# Tuning an antibody Fv against a Paenibacillus DUF3892 protein

The target is a DUF3892 domain-containing protein from Paenibacillus. Its site combines a largely hydrophobic helix face with neighbouring strands rich in arginine.

Target sequence: MDANRVIAVRVGPPETAEHHITHFKMESRAEMTQYEMIVYVQATPKTYYTYAGEKKTYLEIGRTVERVPYVRTHSDSTPDNNLLNLPRF

Starting Fv: VH: QVQLVQSGAEVKKPGASVKVSCKASGYDISKHTLNWMRQAPGQGLEWMGWILSRDSLTKYADKFQGRVTFTLDTSISTAYMELSRLRSDDTAVYYCARLDVYTNSFIYWGQGTLVTVSS VL: DVVMTQSPLSLPVTLGQPASISCRSSQSSKDSDGEDNLHWYLQKPGQSPQLLIYKASNRASGVPDRFSGSGSGTDFTLKISRVEAEDVGVYYCMQTLYATKTFGQGTKLEIK

Co-folded model of the target and the binder:
């Protein structure tokens, strides 16, 4: 059980991008909103993570073209949407 | 609209402790890092650490590890910094500041609290 | 920890003349989105620090356009195109990319 592991997501409309995620379900702590996760990831880099298969992938801060921050697993130059592949809750 | 208001100046003897308060208004103190800095007379700004959430993730600069404690009382929207085993070179103005999520910078600062350590 | 090194540490300037302050970090301030988390502050005499420039080159709200920031990675510059009397104070660079936050030593700007 790990307080830093994301195991599921809640996604708002249109549900096509990682910046549409509204909530993160954690393995061993209370769920977190997108805003809360942004604050925690900024405060402690390389701490919060998910698994893509067996690979641990850390959460990081991305920005939309409007420069709005959101949480992702890769840079915007990568098409991987590992968070969107997590179960819904 | 965001304001940080700090407690008043303090005079302490070497070996004592001091607890500085920082009362926040205009935002939810539990949802942002609150950072503490200090500035000795005629010297530069020095980051001491941050606290996030009451339950409570903290980071302390190595220089202060073991002497400083950050706490929050979210019921009164107030953060505290306690520095123990004071010495004369702890004489400084102590600041609280909130990190802004969008800029990742300190926009909002408290007014500062002078702590003087002298025999 | 990241060390931030400013030069000069003392900067006397004639009113109306340009000023330039350099900041070097011991590690890159650039995040995975390519933005530099390097900021500039002014502390006027008797006041708390105020944000001038965030993320290397973005002026904070209310900051006059005579202030500009540039640079990337480890080397950064703050420029004042025409120094005014109200610009007197100590200028700090600061990085926020890492969990530890660090300030430069400060550059004291004075009118000569």
């Amino acid at each position: 059980m790990d307080a830093n592991r994301v195991i599921a997501v809640r996604v708002g409309p249109p549900e096509t991008a990682e910046h549409h995620i509204t909530h993160f379900k954690m393995e061993s702590r209370a769920e977190m909103t997108q805003y809360e996760m942004i604050v925690y990831v900024q405060a402690t880099p390389k701490t919060y993570y998910t698994y893509a298969g067996e690979k641990k992938t850390y959460l990081e801060i991305g920005r939309t073209v409007e420069r709005v921050p959101y949480v992702r697993t890769h840079s915007d130059s990568t098409p991987d949407n590992n968070l969107l592949n997590l179960p819904r809750f | 609209q965001v304001q940080l208001v700090q407690s008043g100046a303090e005079v302490k003897k070497p070996g004592a402790s001091v607890k500085v308060s920082c009362k926040a208004s205009g935002y939810d103190i539990s949802k942002h890092t609150l950072n503490w800095m200090r500035q000795a007379p005629g010297q530069g700004l020095e980051w001491m650490g941050w606290i996030l959430s009451r339950d409570s993730l903290t980071k302390y600069a190595d220089k202060f590890q073991g002497r400083v404690t950050f706490t929050l009382d979210t019921s009164i929207s107030t953060a505290y910094m306690e520095l123990s085993r004071l010495r004369s070179d702890d004489t400084a103005v102590y600041y609280c500041a909130r990190l802004d999520v969008y800029t990742n910078s300190f926009i909002y600062w408290g007014q500062g609290t002078l702590v003087t350590v002298s025999s | 920890d990241v060390v931030m090194t400013q030069s000069p540490l003392s900067l006397p300037v004639t009113l109306g003349q340009p000023a330039s302050i350099s900041c070097r970090s011991s590690q890159s301030s650039k995040d995975s989105d390519g933005e530099d988390n390097l900021h500039w502050y002014l502390q006027k005499p008797g006041q708390s620090p105020q944000l001038l420039i965030y993320k290397a080159s973005n002026r904070a709200s209310g900051v006059p356009d005579r202030f500009s920031g540039s640079g990337s990675g480890t080397d950064f510059t703050l420029k004042i195109s025409r120094v005014e009397a109200e610009d007197v104070g100590v200028y700090y660079c600061m990085q926020t990319l890492y969990a530890t936050k660090t300030f430069g030593q400060g550059t004291k700007l004075e009118i000569k």

All structures and outcomes here are computed predictions, with nothing measured at the bench. Numbering is sequential along each chain. Binder residues are marked heavy or light, and unmarked residues belong to the target.

Initially, heavy H32, W50, L52, L57 and V101 cover the stretch from Y35 to T44, while light D33 and E35 pair with the arginines. Each round is compared with the template, the best design so far.

## CDR-L1 and the heavy loops around the helix

Round 1, light D33T/L97D, gives a predicted loss. Threonine cannot replace the salt bridge from light D33 to R72, and light S32 also loses its hydrogen bond to that arginine. Light position 97 only grazes P45 either way, so the loosened hold on R72 is the likelier cause.

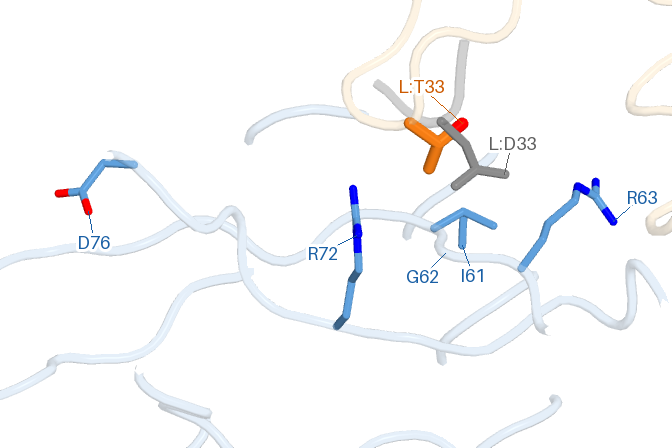
Light D33T near I61, G62, R63 and R72, with the old side chain gray, the new one orange and target residues blue. Here and below, any dashes link polar atoms that lie close in one sampled model; the description keeps to bonds found in a majority of the models.

In round 2, heavy H32F with light S32Y makes predicted binding much weaker. Heavy H32 lies against Y35 and hydrogen bonds to it, while light S32 bonds to E60 and R72. The variant has no reliable placement. Phenylalanine lacks histidine's polar atoms and tyrosine may crowd the serine's spot, so either could be responsible.

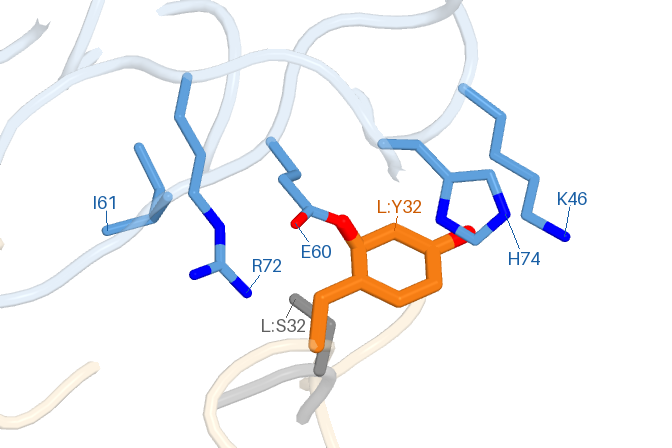
Light S32Y with E60, I61 and R72.

Round 3 tries heavy S30T/S56G, and predicted affinity is essentially unchanged. Neither position keeps a contact with the target before or after, and the starting design remains the template.

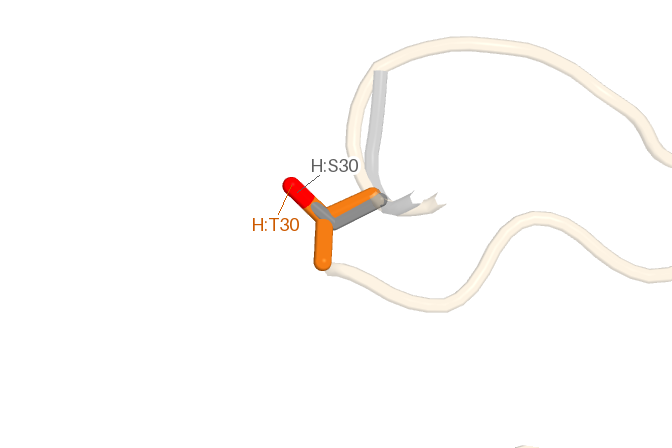
Heavy S30T, with no target residue close enough to draw.

Heavy S53D/V101A, in round 4, underperforms badly in silico. In the template, heavy V101 rests on Y35 and makes a backbone hydrogen bond to Q42, while heavy S53 just brushes Y40. No dependable complex emerges for the variant. Plausibly, alanine covers too little of the helix, or aspartate puts a charge too near its hydrophobic face.

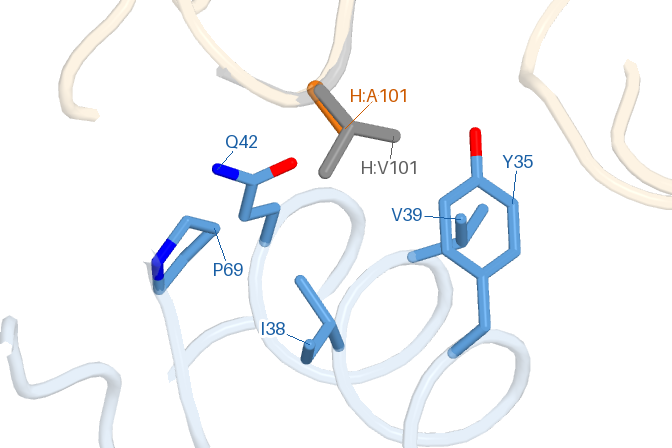
Heavy V101A, laid onto the template's pose, among Y35, I38, V39 and Q42.

Round 5, heavy T33M/Y102W, brings a large predicted loss. Heavy T33 sits at the fringe of V39 and A43, and heavy Y102 touches P69 and forms a backbone hydrogen bond to R63. Both replacements are bulkier, which suggests crowding, but the variant's pose is too uncertain to tell.

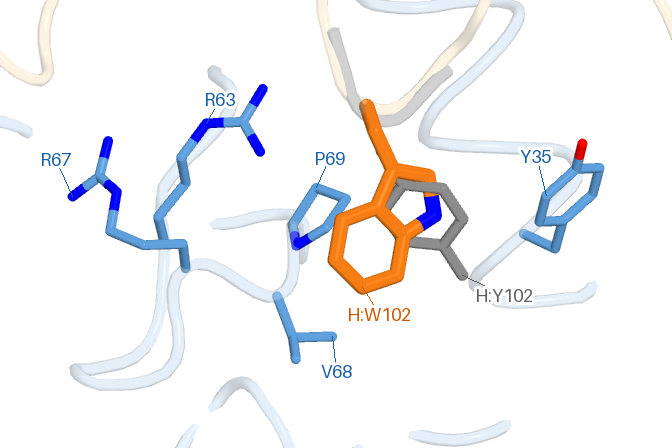
Heavy Y102W with Y35, R63, R67 and P69.

## The CDR3 loops and the rim of CDR-H2

Round 6 pairs heavy S56G with light A99S for a predicted gain. Light A99 only skims A43 and P45, whereas serine hydrogen bonds to the backbone of A43 at the helix end, where carbonyls often lack partners. Heavy G56 stays off the target, though nearby heavy R54 gains contact with E36. Given round 3, the serine is the likelier contributor. Both substitutions enter the template.

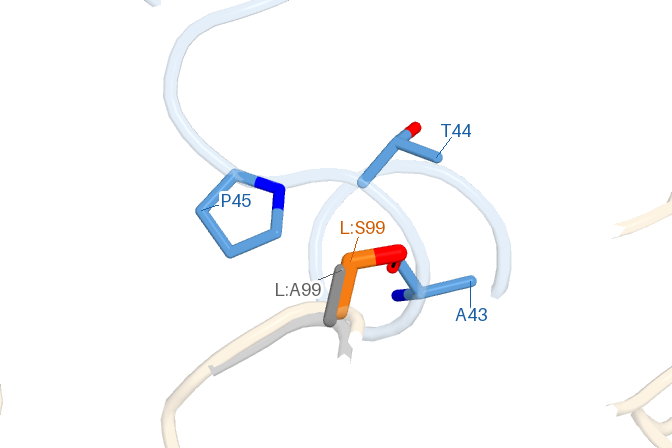
Light A99S beside A43, T44 and P45.

With heavy R54M and light D33G in round 7, predicted affinity is lower. Methionine still lies against E36 and Y40, but gives up the arginine's salt bridge to E36 and hydrogen bond to the E31 backbone. Glycine removes the light chain's salt bridge to R72. Either missing charge could matter, and added contact between heavy Y102 and P69 does not compensate.

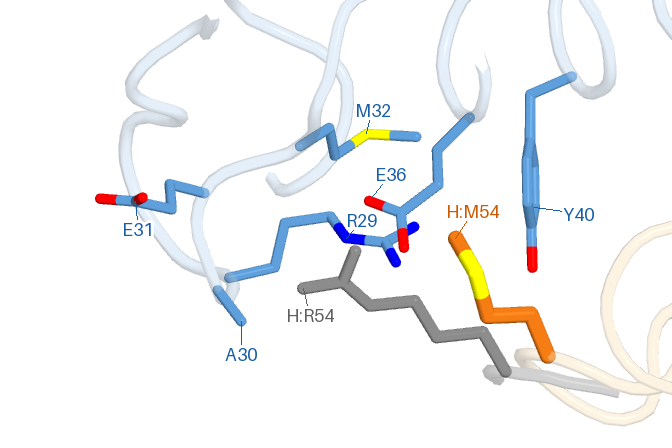
Heavy R54M near E31, E36 and Y40.

Round 8, heavy N104E with light Y98Q, outperforms the template in silico. Where the asparagine hardly reaches Q42, heavy E104 settles against it and forms a salt bridge with R63. An acid should suit this spot, since light K55 places another positive charge near R63. Light position 98 has no lasting contact in either form, so the glutamate is the probable source. Both are carried forward.

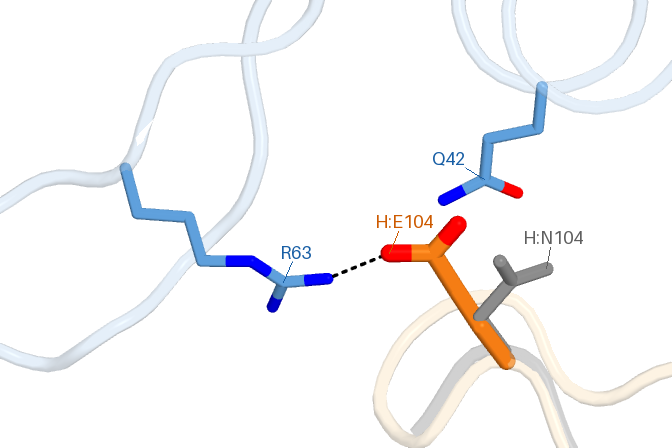
Heavy N104E with Q42 and R63.

Round 9 makes heavy L57D/E104N, and predicted binding is far weaker. Leucine's contact with Y40 dwindles to a graze with aspartate, a poor partner for an aromatic ring. The restored asparagine touches Q42 but cannot form a salt bridge with R63, and light D33 loses one with R67. The two substitutions' shares cannot be separated.

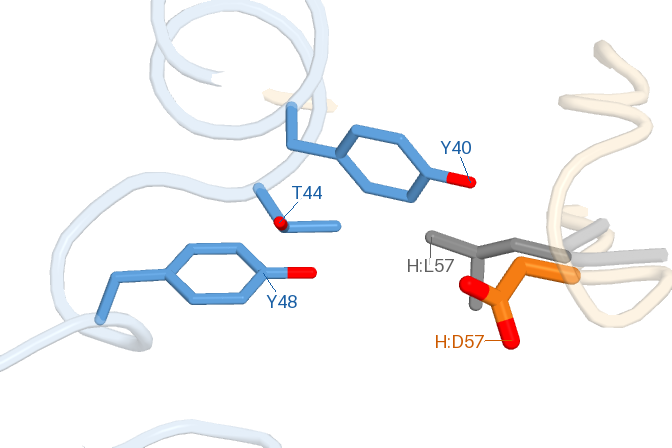
Heavy L57D near Y40, T44 and Y48.

Heavy R54Y with light S99M, in round 10, produces a steep predicted loss. Tyrosine meets E36 and Y40 but lacks the arginine's bonds to E36 and E31. Methionine touches T44 in place of serine's hydrogen bond to A43. Heavy D55 also loses its salt bridge to R29, and heavy L57 leaves Y40. Extra bulk seems a poor trade for these polar links.

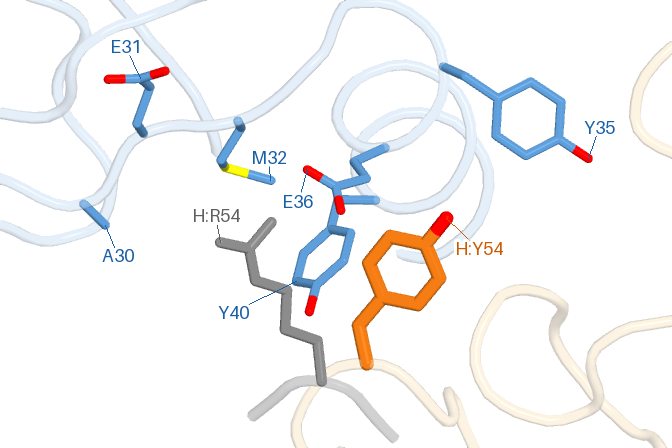
Heavy R54Y among E31, Y35, E36 and Y40.

In round 11, heavy D55W/L57Y leaves predicted affinity much lower. Tryptophan exchanges the R29 salt bridge for contact with A30 and Y40, tyrosine stays on Y40 as leucine does, and heavy R54 adds a backbone hydrogen bond to Y40. The lost charge pair, or the strain of fitting two large rings, may outweigh those additions.

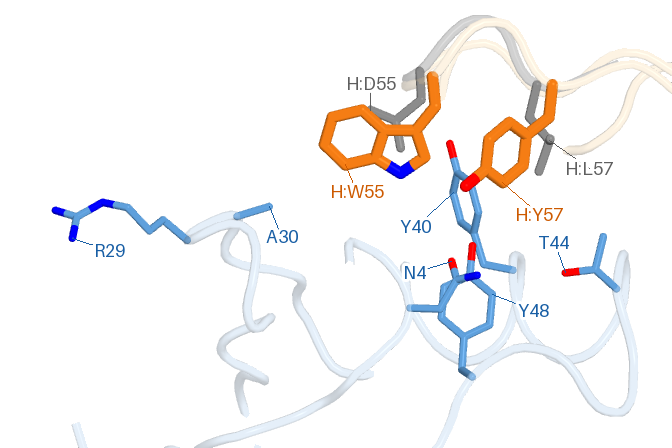
Heavy D55W/L57Y with R29, A30, Y40 and T44.

## The light chain periphery

Round 12, light K30L/L97K, makes predicted binding stronger. Their own contacts do not explain it: light position 30 stays clear of the target, and light position 97 still only brushes P45. However, light D33 gives up salt bridges to R67 and R72, lies against G62 and R63, and makes a backbone-to-backbone hydrogen bond with I61. This suggests that CDR-L1 seats better along the strand. Both substitutions join the template.

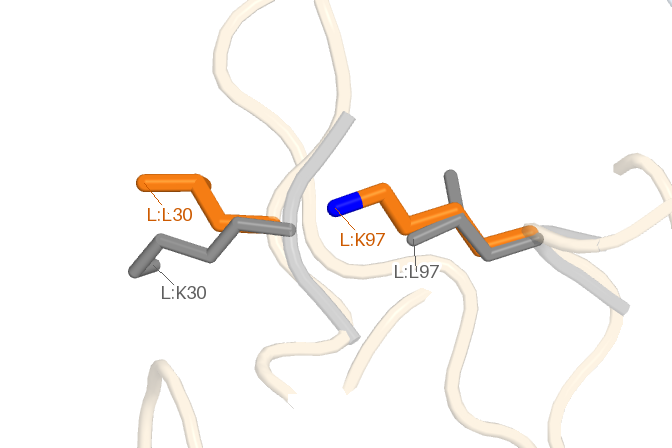
Light K30L/L97K, with no target residue within drawing range.

## The helix face under CDR-H2 and CDR-H3

Heavy L52F/E104Y, in round 13, underperforms severely in silico. In the template, heavy L52 covers V39 and Y40, and heavy E104 engages Q42 and R63. The variant cannot be placed with confidence. Tyrosine removes the charge facing R63, and phenylalanine may be too large for leucine's space.

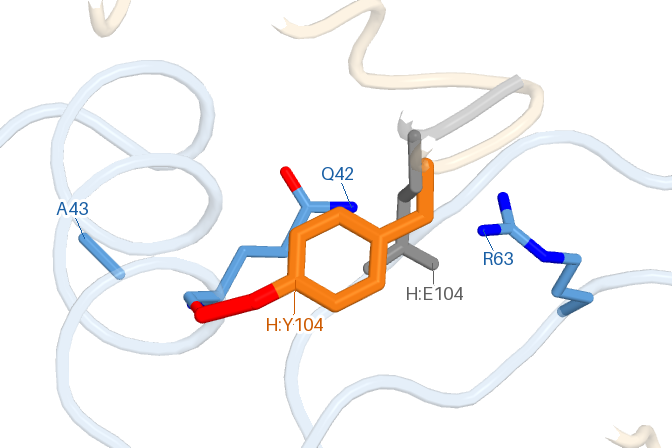
Heavy E104Y near Q42, A43 and R63.

Round 14 introduces heavy W50H/V101T, with a large predicted loss. Histidine keeps tryptophan's contact with A43 but not T44. Threonine retains valine's contacts, adds packing with I38, V39 and Q42, and gains a backbone hydrogen bond to R63. Meanwhile, heavy D55 engages Y40 as heavy L57 leaves it, heavy L52 loses V39, and light D33 loses its bond to I61. The new contacts may therefore reflect a shifted, poorer fit.

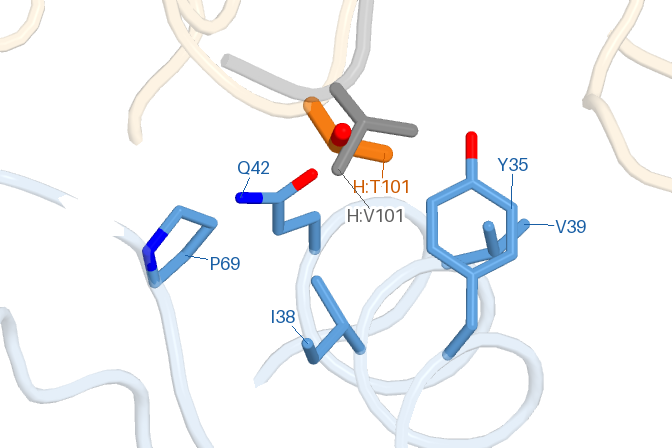
Heavy V101T among Y35, I38, V39 and Q42.

For round 15, heavy W50V with light N58Q, predicted affinity is lower. Valine no longer holds A43 or T44, and glutamine drops the asparagine's hydrogen bond to R67. Light S99 loses its bond to A43, and heavy L52 and L57 again lose V39 and Y40, respectively. That repeated pattern suggests the tryptophan helps position its neighbours.

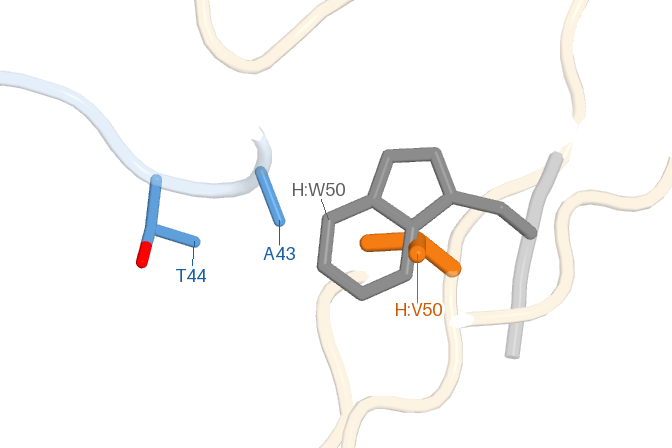
Heavy W50V with A43 and T44.

## What this target wants from a binder

The best design is the round 12 template, carrying heavy S56G/N104E and light K30L/L97K/Y98Q/A99S. It far outperforms the start in silico, and its interface is confidently predicted.

Final Fv: VH: QVQLVQSGAEVKKPGASVKVSCKASGYDISKHTLNWMRQAPGQGLEWMGWILSRDGLTKYADKFQGRVTFTLDTSISTAYMELSRLRSDDTAVYYCARLDVYTESFIYWGQGTLVTVSS VL: DVVMTQSPLSLPVTLGQPASISCRSSQSSLDSDGEDNLHWYLQKPGQSPQLLIYKASNRASGVPDRFSGSGSGTDFTLKISRVEAEDVGVYYCMQTKQSTKTFGQGTKLEIK

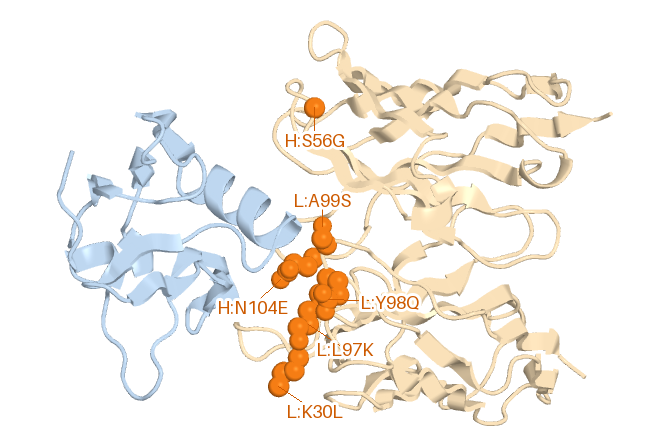
The whole final complex, with the target pale blue, the binder pale orange and side chains that differ from the start as orange spheres.

Because substitutions come in pairs, preferences at single positions are inferences. On the helix, the predictions favor closely fitted hydrophobic side chains: heavy W50 over A43 and T44, heavy L52 and L57 around V39 and Y40, and heavy V101 on Y35. Heavy H32 and light S99 add hydrogen bonds to Y35 and the A43 backbone.

Along the strands, they favor acids facing arginines, with heavy E104 and light D33 and E35 around R63, and light E35 also reaching R67. Light N58 and heavy Y102 support R67, while compact light S32 and D33 bond to the I61 backbone. At the rim, heavy R54 and D55 appear best left charged, although their salt bridges are not constant features.

The predictions argue against putting larger aromatics at these contacts, shrinking heavy W50, placing acids at heavy positions 53 or 57 beside Y40, and trading polar links for bulk.